The target was C-factor from Sauria, possibly a single domain of it: MAPLARSVLVTGSNRGIGLELIQQLVKMAEPPEHIFATCRTPTGSPGKEFLPLLKKAAREAAIEEMSCQRAAIINITSKLASIERGFEVMKAPMYPYRASKAALNMVTVCFALELKEEGILCSLIHPGWVKTDMGTQQAPVTVQNSVQGILNVLANLSSASNGAFLDWEGNTLPW

The starting design was a 65-residue minibinder: MPVLTLNEFVEWLKEQIKISKPKTAKDFKEALEVYSKMELPKGVKLYYIYEDDDGEERVVEVRAN

Structure prediction before any mutation:
Amino acid sequence: MAPLARSVLVTGSNRGIGLELIQQLVKMAEPPEHIFATCRTPTGSPGKEFLPLLKKAAREAAIEEMSCQRAAIINITSKLASIERGFEVMKAPMYPYRASKAALNMVTVCFALELKEEGILCSLIHPGWVKTDMGTQQAPVTVQNSVQGILNVLANLSSASNGAFLDWEGNTLPW
Amino acid sequence: MPVLTLNEFVEWLKEQIKISKPKTAKDFKEALEVYSKMELPKGVKLYYIYEDDDGEERVVEVRAN
């Protein structure tokens, strides 16, 4: 079986889901050759200096179809970014959090459009409601299971998934 | 861009914690907990991307010991 991804860029990786993702990626039977772990960038995009590395990885990949196995940027977002479903899931507005995740969604779509010709896949994944602190024992998803689900989703991404807003189970989320 | 082995990166994180402002140091402390227990397979290049105290994006390349 081919590796899950040859090159992966993960934002929001300074703790929680992002750090667990890095940890599981390096432990895979066939780990990625290049892992880009961004730490504090809720308003930023991947640094410009890494784009040449991702383009190089895409050009050198044995796989010609767009996929994580070729080159990918995966941004960890939230279903709370959804404008369409905002009234259905909201108990509190959470203005800064929801706005920042909606901005991340838009930036990722822009990247998906700009980097399509380079063969770099760009997608968004909501990790679920995850048990990430002591006060959230009621959260239905462990961080380990969320990341396992995310990695399974990544294994199935294709050009049809470019710019997609997905959850950890592979469901398409409304914008 | 510094290129460090994982062991060197762990020591680098410890030093950054000492000299960084509290918010930045917190991020490095969280990274230290994970990376101090990690093993990188040979052939994997990990690019640790962070914002320094001045808000500048920085990169460290981390490779197997």

The site centered on a target strand running from H34 to T38. The binder's second strand paired with it through backbone hydrogen bonds from K45, Y47 and I49, while side chains along that strand met the target's H34, I35, F36, F50 and L53. The preceding binder loop lay over target V26 and P31. The binder's second helix reached target R15 and L19, and its third strand approached target E49 and F50.

All structures here were computed, so every effect on binding is a prediction rather than a measurement. Each mutant was compared with its parent, the best design up to that point.

## Mutant 1: V59I

With V59I in the binder's third strand, predicted binding went up. Valine had touched target F50, and isoleucine, one carbon larger, reached target E49 as well. A close approach between the negative charges of binder E57 and target E49 also disappeared. Fuller packing, reduced repulsion or both may have helped. V59I was carried forward.

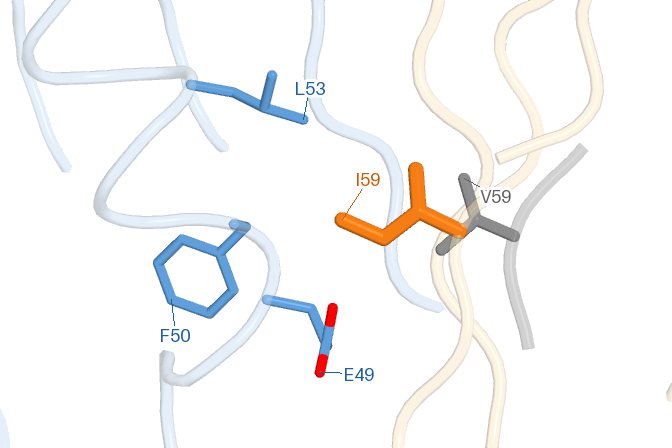
V59I beside target E49, F50 and L53, with the old side chain in gray, the new one in orange and target residues in blue. In every panel, a dashed line is a polar contact in that particular model; some don't hold up in repeat predictions, and the text doesn't count them.

## Mutant 2: M1W

When M1W was applied to the binder, modeled binding went down. The N-terminal methionine had only grazed target L53, and tryptophan made similarly faint contact with target E49. The large ring gained no substantial packing, although these contacts did not explain the loss. The parent was kept.

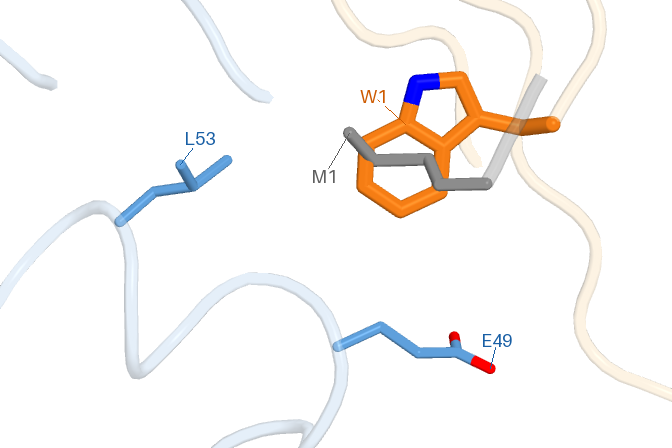
M1W with target E49 and L53.

## Mutant 3: V44N

After V44N, the binder was predicted to bind much more loosely. In the loop before the second strand, valine had rested against target P31 and I35. Asparagine exchanged this packing for hydrogen bonds to the backbone of target P31 and P32. An amide must shed water to form such bonds, so they probably repaid little of the lost hydrophobic contact. Valine stayed.

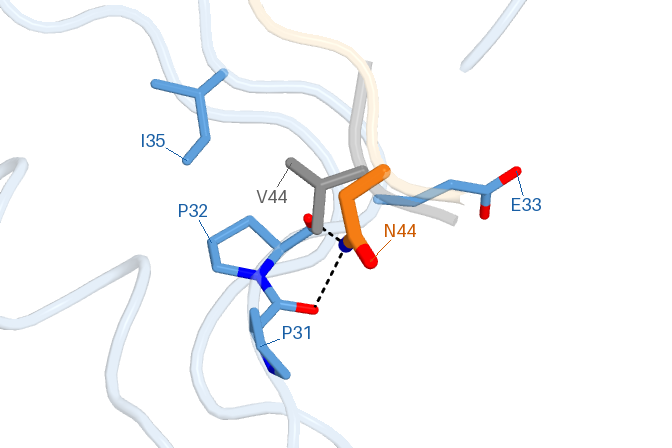
V44N with target P31, P32, E33 and I35.

## Mutant 4: V44F

The computed effect of V44F was strongly unfavorable for binding. Phenylalanine kept valine's partners, target P31 and I35, and added V26 and P32. Elsewhere, binder E51 and E57 gained contacts with the target loop spanning P42 to G47, but binder L46 lost its hold on target I35. The ring may have been too bulky to let the adjoining strand sit as before. Together with V44N, this suggested a need for a compact nonpolar residue, and valine was retained.

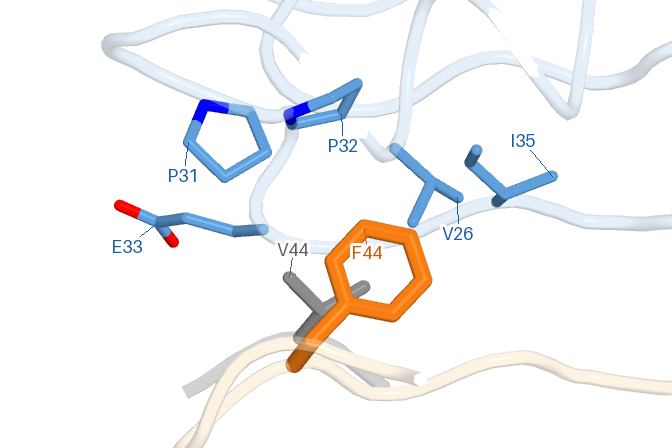
V44F among target V26, P31, P32 and I35.

## Mutant 5: I59H

The main point about I59H was that it weakened the predicted interaction with the target. Isoleucine had lain against target E49 and F50, whereas histidine formed a hydrogen bond to E49 and left F50. The polar bond was apparently a poor trade for nonpolar contact with the aromatic ring, and the parent stood.

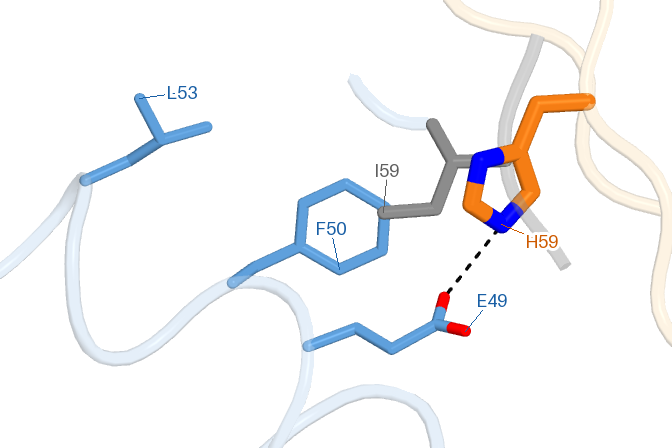
I59H with target E49, F50 and L53.

## Mutant 6: L46S

What happened with L46S was that predicted binding fell sharply. Leucine, in the binder's second strand, had pressed against target I35, which serine scarcely reached. Binder I49 also traded its packing against target T38 for a backbone hydrogen bond, and binder E57 gained contact with target G47 and F50. Losing a hydrophobic side chain from the paired strand probably outweighed these additions. Leucine was kept.

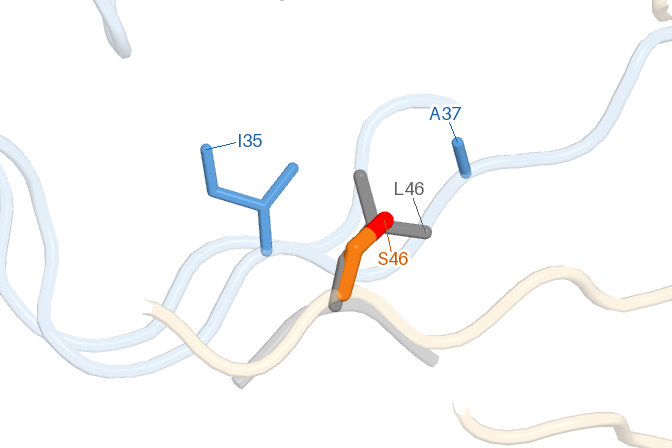
L46S with target I35 and A37.

## Mutant 7: Y48F

Once Y48F was applied to the binder's second strand, computed binding rose. Tyrosine had only brushed target N14, A37 and C39, while phenylalanine settled against C39. Binder D27 gained contact with target R40, and binder E57 met target G47 and hydrogen-bonded to its backbone. Removing the hydroxyl may have let the ring seat closer without burying a polar group. This mutant, carrying V59I and Y48F, became the parent.

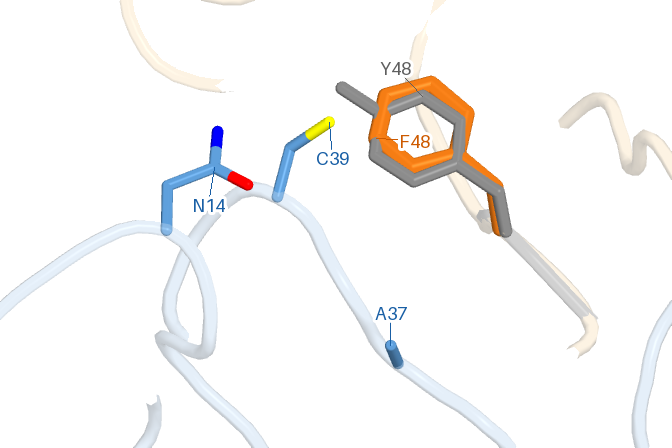
Y48F with target N14, A37 and C39.

## Mutant 8: Y35W

After Y35W, the binder was expected to bind about as before. From the second helix, tyrosine had skimmed target S13, N14 and A37, and tryptophan likewise skimmed N14 and I22. Binder M1 also made firmer contact with target L53. Neither ring engaged the target closely, which may explain the tolerance. The substitution was not carried forward.

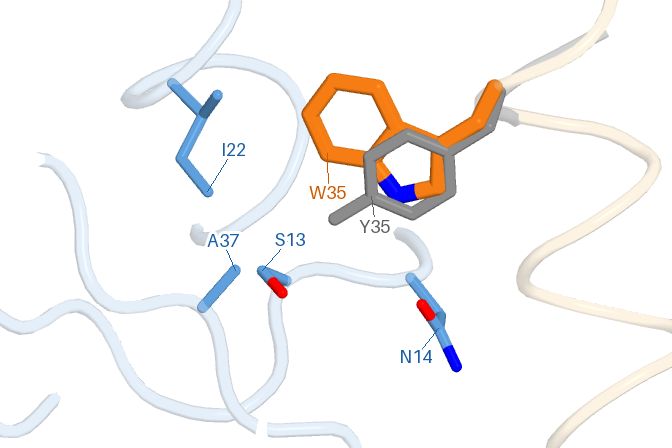
Y35W near target S13, N14, I22 and A37.

## Mutant 9: M1P

For M1P, the predicted effect on binding was roughly neutral. Proline, like methionine, made only glancing contact with target L53. The binder's terminus seemed to contribute little, although M1W had shown that it did not accept every residue. The parent was unchanged.

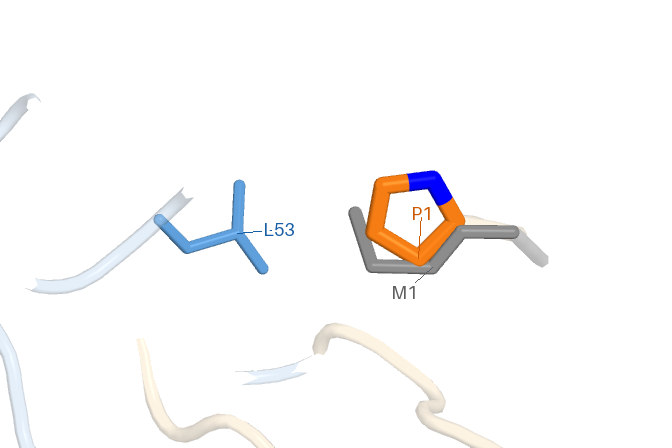
M1P beside target L53.

## Mutant 10: K23P

The thing to note about K23P was that it greatly weakened the modeled interaction. Lysine, in the binder's second helix, had lain against target R40 despite their like charges, and proline hardly reached it. Binder D27 lost its packing against R40, and binder E57 parted from target G47, while binder E30, V34 and M38 gained contact with target R15, Q23 and I22, respectively. Proline restricts the backbone and lacks an amide hydrogen, so it may have shifted the helix at a cost exceeding any relief of repulsion. Lysine stayed.

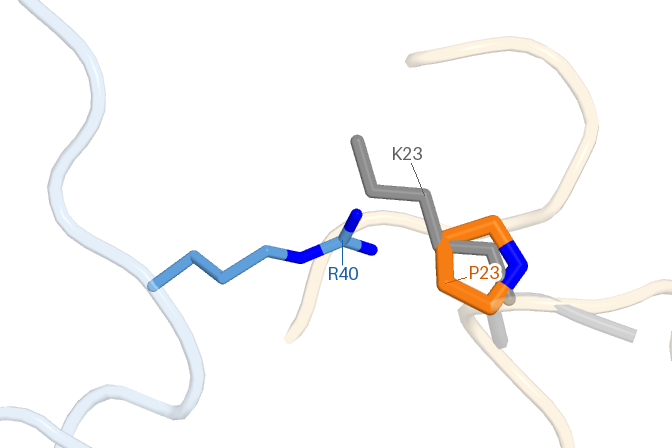
K23P near target R40, with the parent superimposed on the mutant's pose.

## Mutant 11: I49T

With I49T, predicted binding dropped steeply. Isoleucine had fitted against target F36, T38 and F50 while its backbone paired with target A37 and C39. Threonine retained only the pairing with A37, and binder L46 lost its packing against target I35. Both residues branch at the beta carbon, so threonine's smaller size and polar hydroxyl were the likely causes. The mutant was discarded.

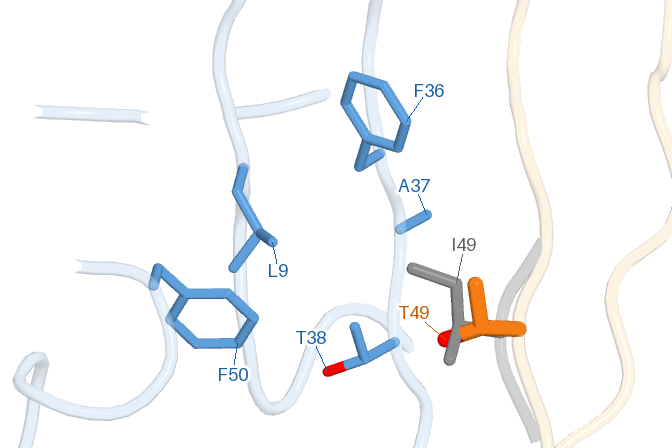
I49T among target L9, F36, A37, T38 and F50.

## Mutant 12: L46A

When the binder received L46A, computed binding declined. Alanine made only marginal contact with target I35, which leucine had covered. The loss was milder than with serine in the earlier parent, suggesting that shortening this side chain was costly and making it polar added to the cost. Leucine remained.

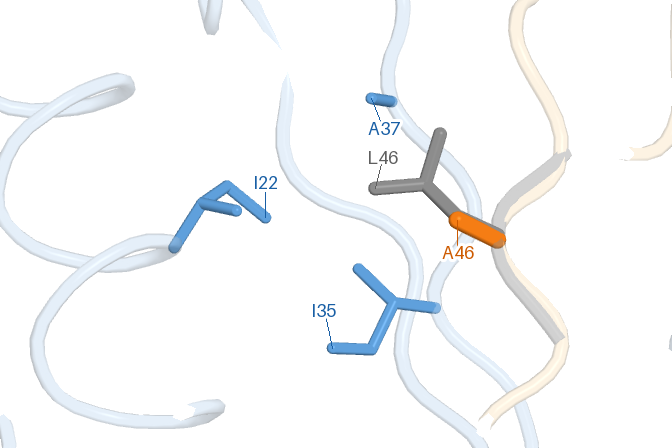
L46A with target I22, I35 and A37.

## Mutant 13: I49L

After I49L, the binder was expected to bind more loosely. Leucine preserved the contacts with target F36, T38 and F50 and the backbone bonds to A37 and C39. However, binder L46 moved from target I35 to A37, and binder E57 lost its packing against target F50. Shape apparently mattered along with hydrophobicity, perhaps because beta branching favors an extended strand. Isoleucine was kept.

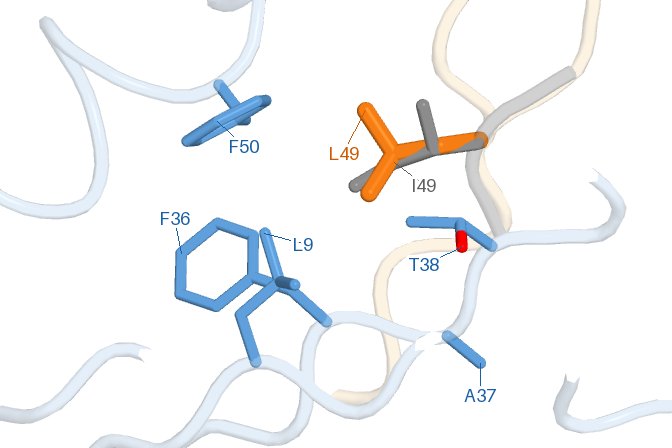
I49L among target L9, F36, A37, T38 and F50.

## Mutant 14: E57Y

The modeled effect of E57Y was unfavorable for binding. From the third strand, glutamate had hydrogen-bonded to the target backbone from G47 through F50 and nestled against G47, E49 and F50. Tyrosine instead lay against target P42, S45 and P46, while binder M1 gained contact with target L53. A carboxylate can accept bonds from successive backbone amides, a role the phenol probably could not fill. Glutamate stayed.

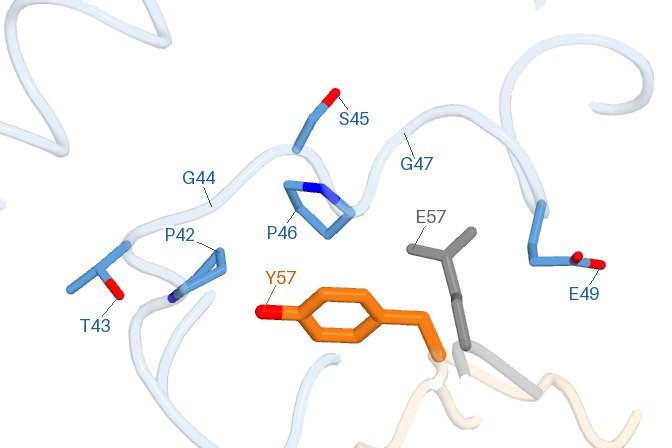
E57Y with target P42, S45, P46, G47 and E49.

## Mutant 15: E56N

The point about E56N was that it left the predicted interaction essentially alone. This third-strand glutamate had barely reached target K48, and asparagine found no consistent partner. Any attraction between the opposite charges was presumably too weak to be missed. The parent was retained.

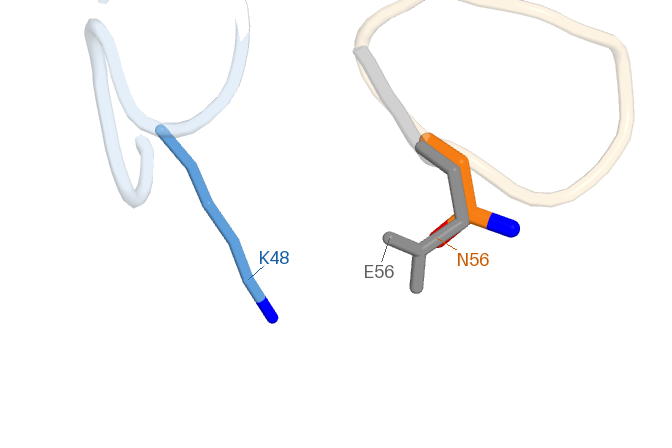
E56N near target K48.

## Mutant 16: L46Q

What happened with L46Q was that computed binding fell markedly. Glutamine still lay against target I35, as leucine had, and added a hydrogen bond to its backbone. Binder E57 lost its bond to the backbone of target F50, while binder M1 gained contact with target L53. Read alongside serine and alanine, this suggested that position 46 needed nonpolar character as well as reach. The substitution was dropped.

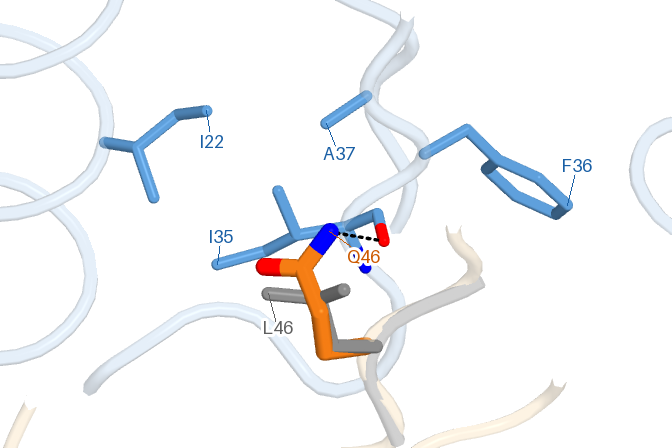
L46Q with target I22, I35, F36 and A37.

## Mutant 17: I59K

When I59K was applied, predicted binding went down. Lysine gave up isoleucine's contacts with target E49 and F50 and formed no lasting salt bridge, despite the nearby acid. Binder P41, Y47 and I49 also lost their packing against target P31, L53 and F50, respectively. As with histidine, a polar residue appeared less suited to this spot than an aliphatic one. Isoleucine was kept.

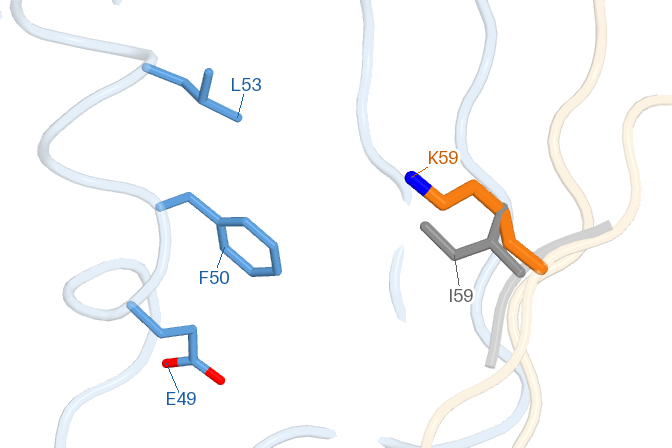
I59K with target E49, F50 and L53.

## The resulting design

The best design carried V59I and Y48F: MPVLTLNEFVEWLKEQIKISKPKTAKDFKEALEVYSKMELPKGVKLYFIYEDDDGEERIVEVRAN

It was predicted to bind far better than the starting design, and its interface was modeled with confidence.

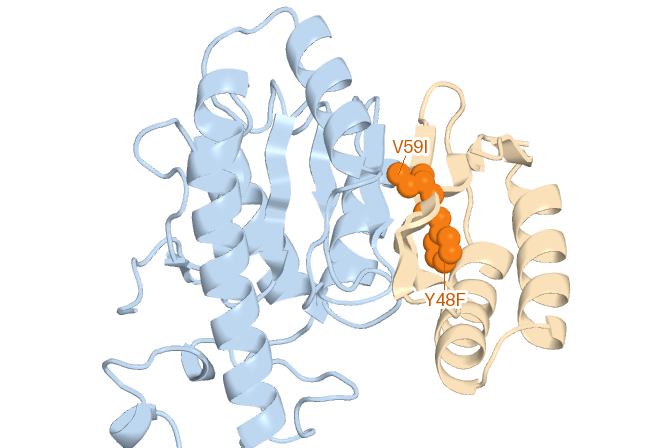
The whole final complex, with the target in pale blue, the binder in pale orange and the substituted side chains F48 and I59 as orange spheres.

For this target, the predictions favored a binder strand paired with the target backbone through K45, Y47 and I49 and supported by closely fitted hydrophobic side chains. Among the residues tried, these were compact valine at 44 against target P31 and I35, leucine at 46 against I35, phenylalanine at 48 against C39, and isoleucines at 49 and 59 around F50. Glutamate was preferred at binder position 57, where it met the target backbone from G47 to F50. Binder positions 1, 35 and 56 each tolerated a substitution without gaining from it.

The predictions disfavored polar residues at binder positions 44, 46, 49 and 59, even when they added hydrogen bonds. They also weighed against large rings at 1, 44 and 57, a shortened side chain at 46, altered branching at 49, and proline at helix position 23.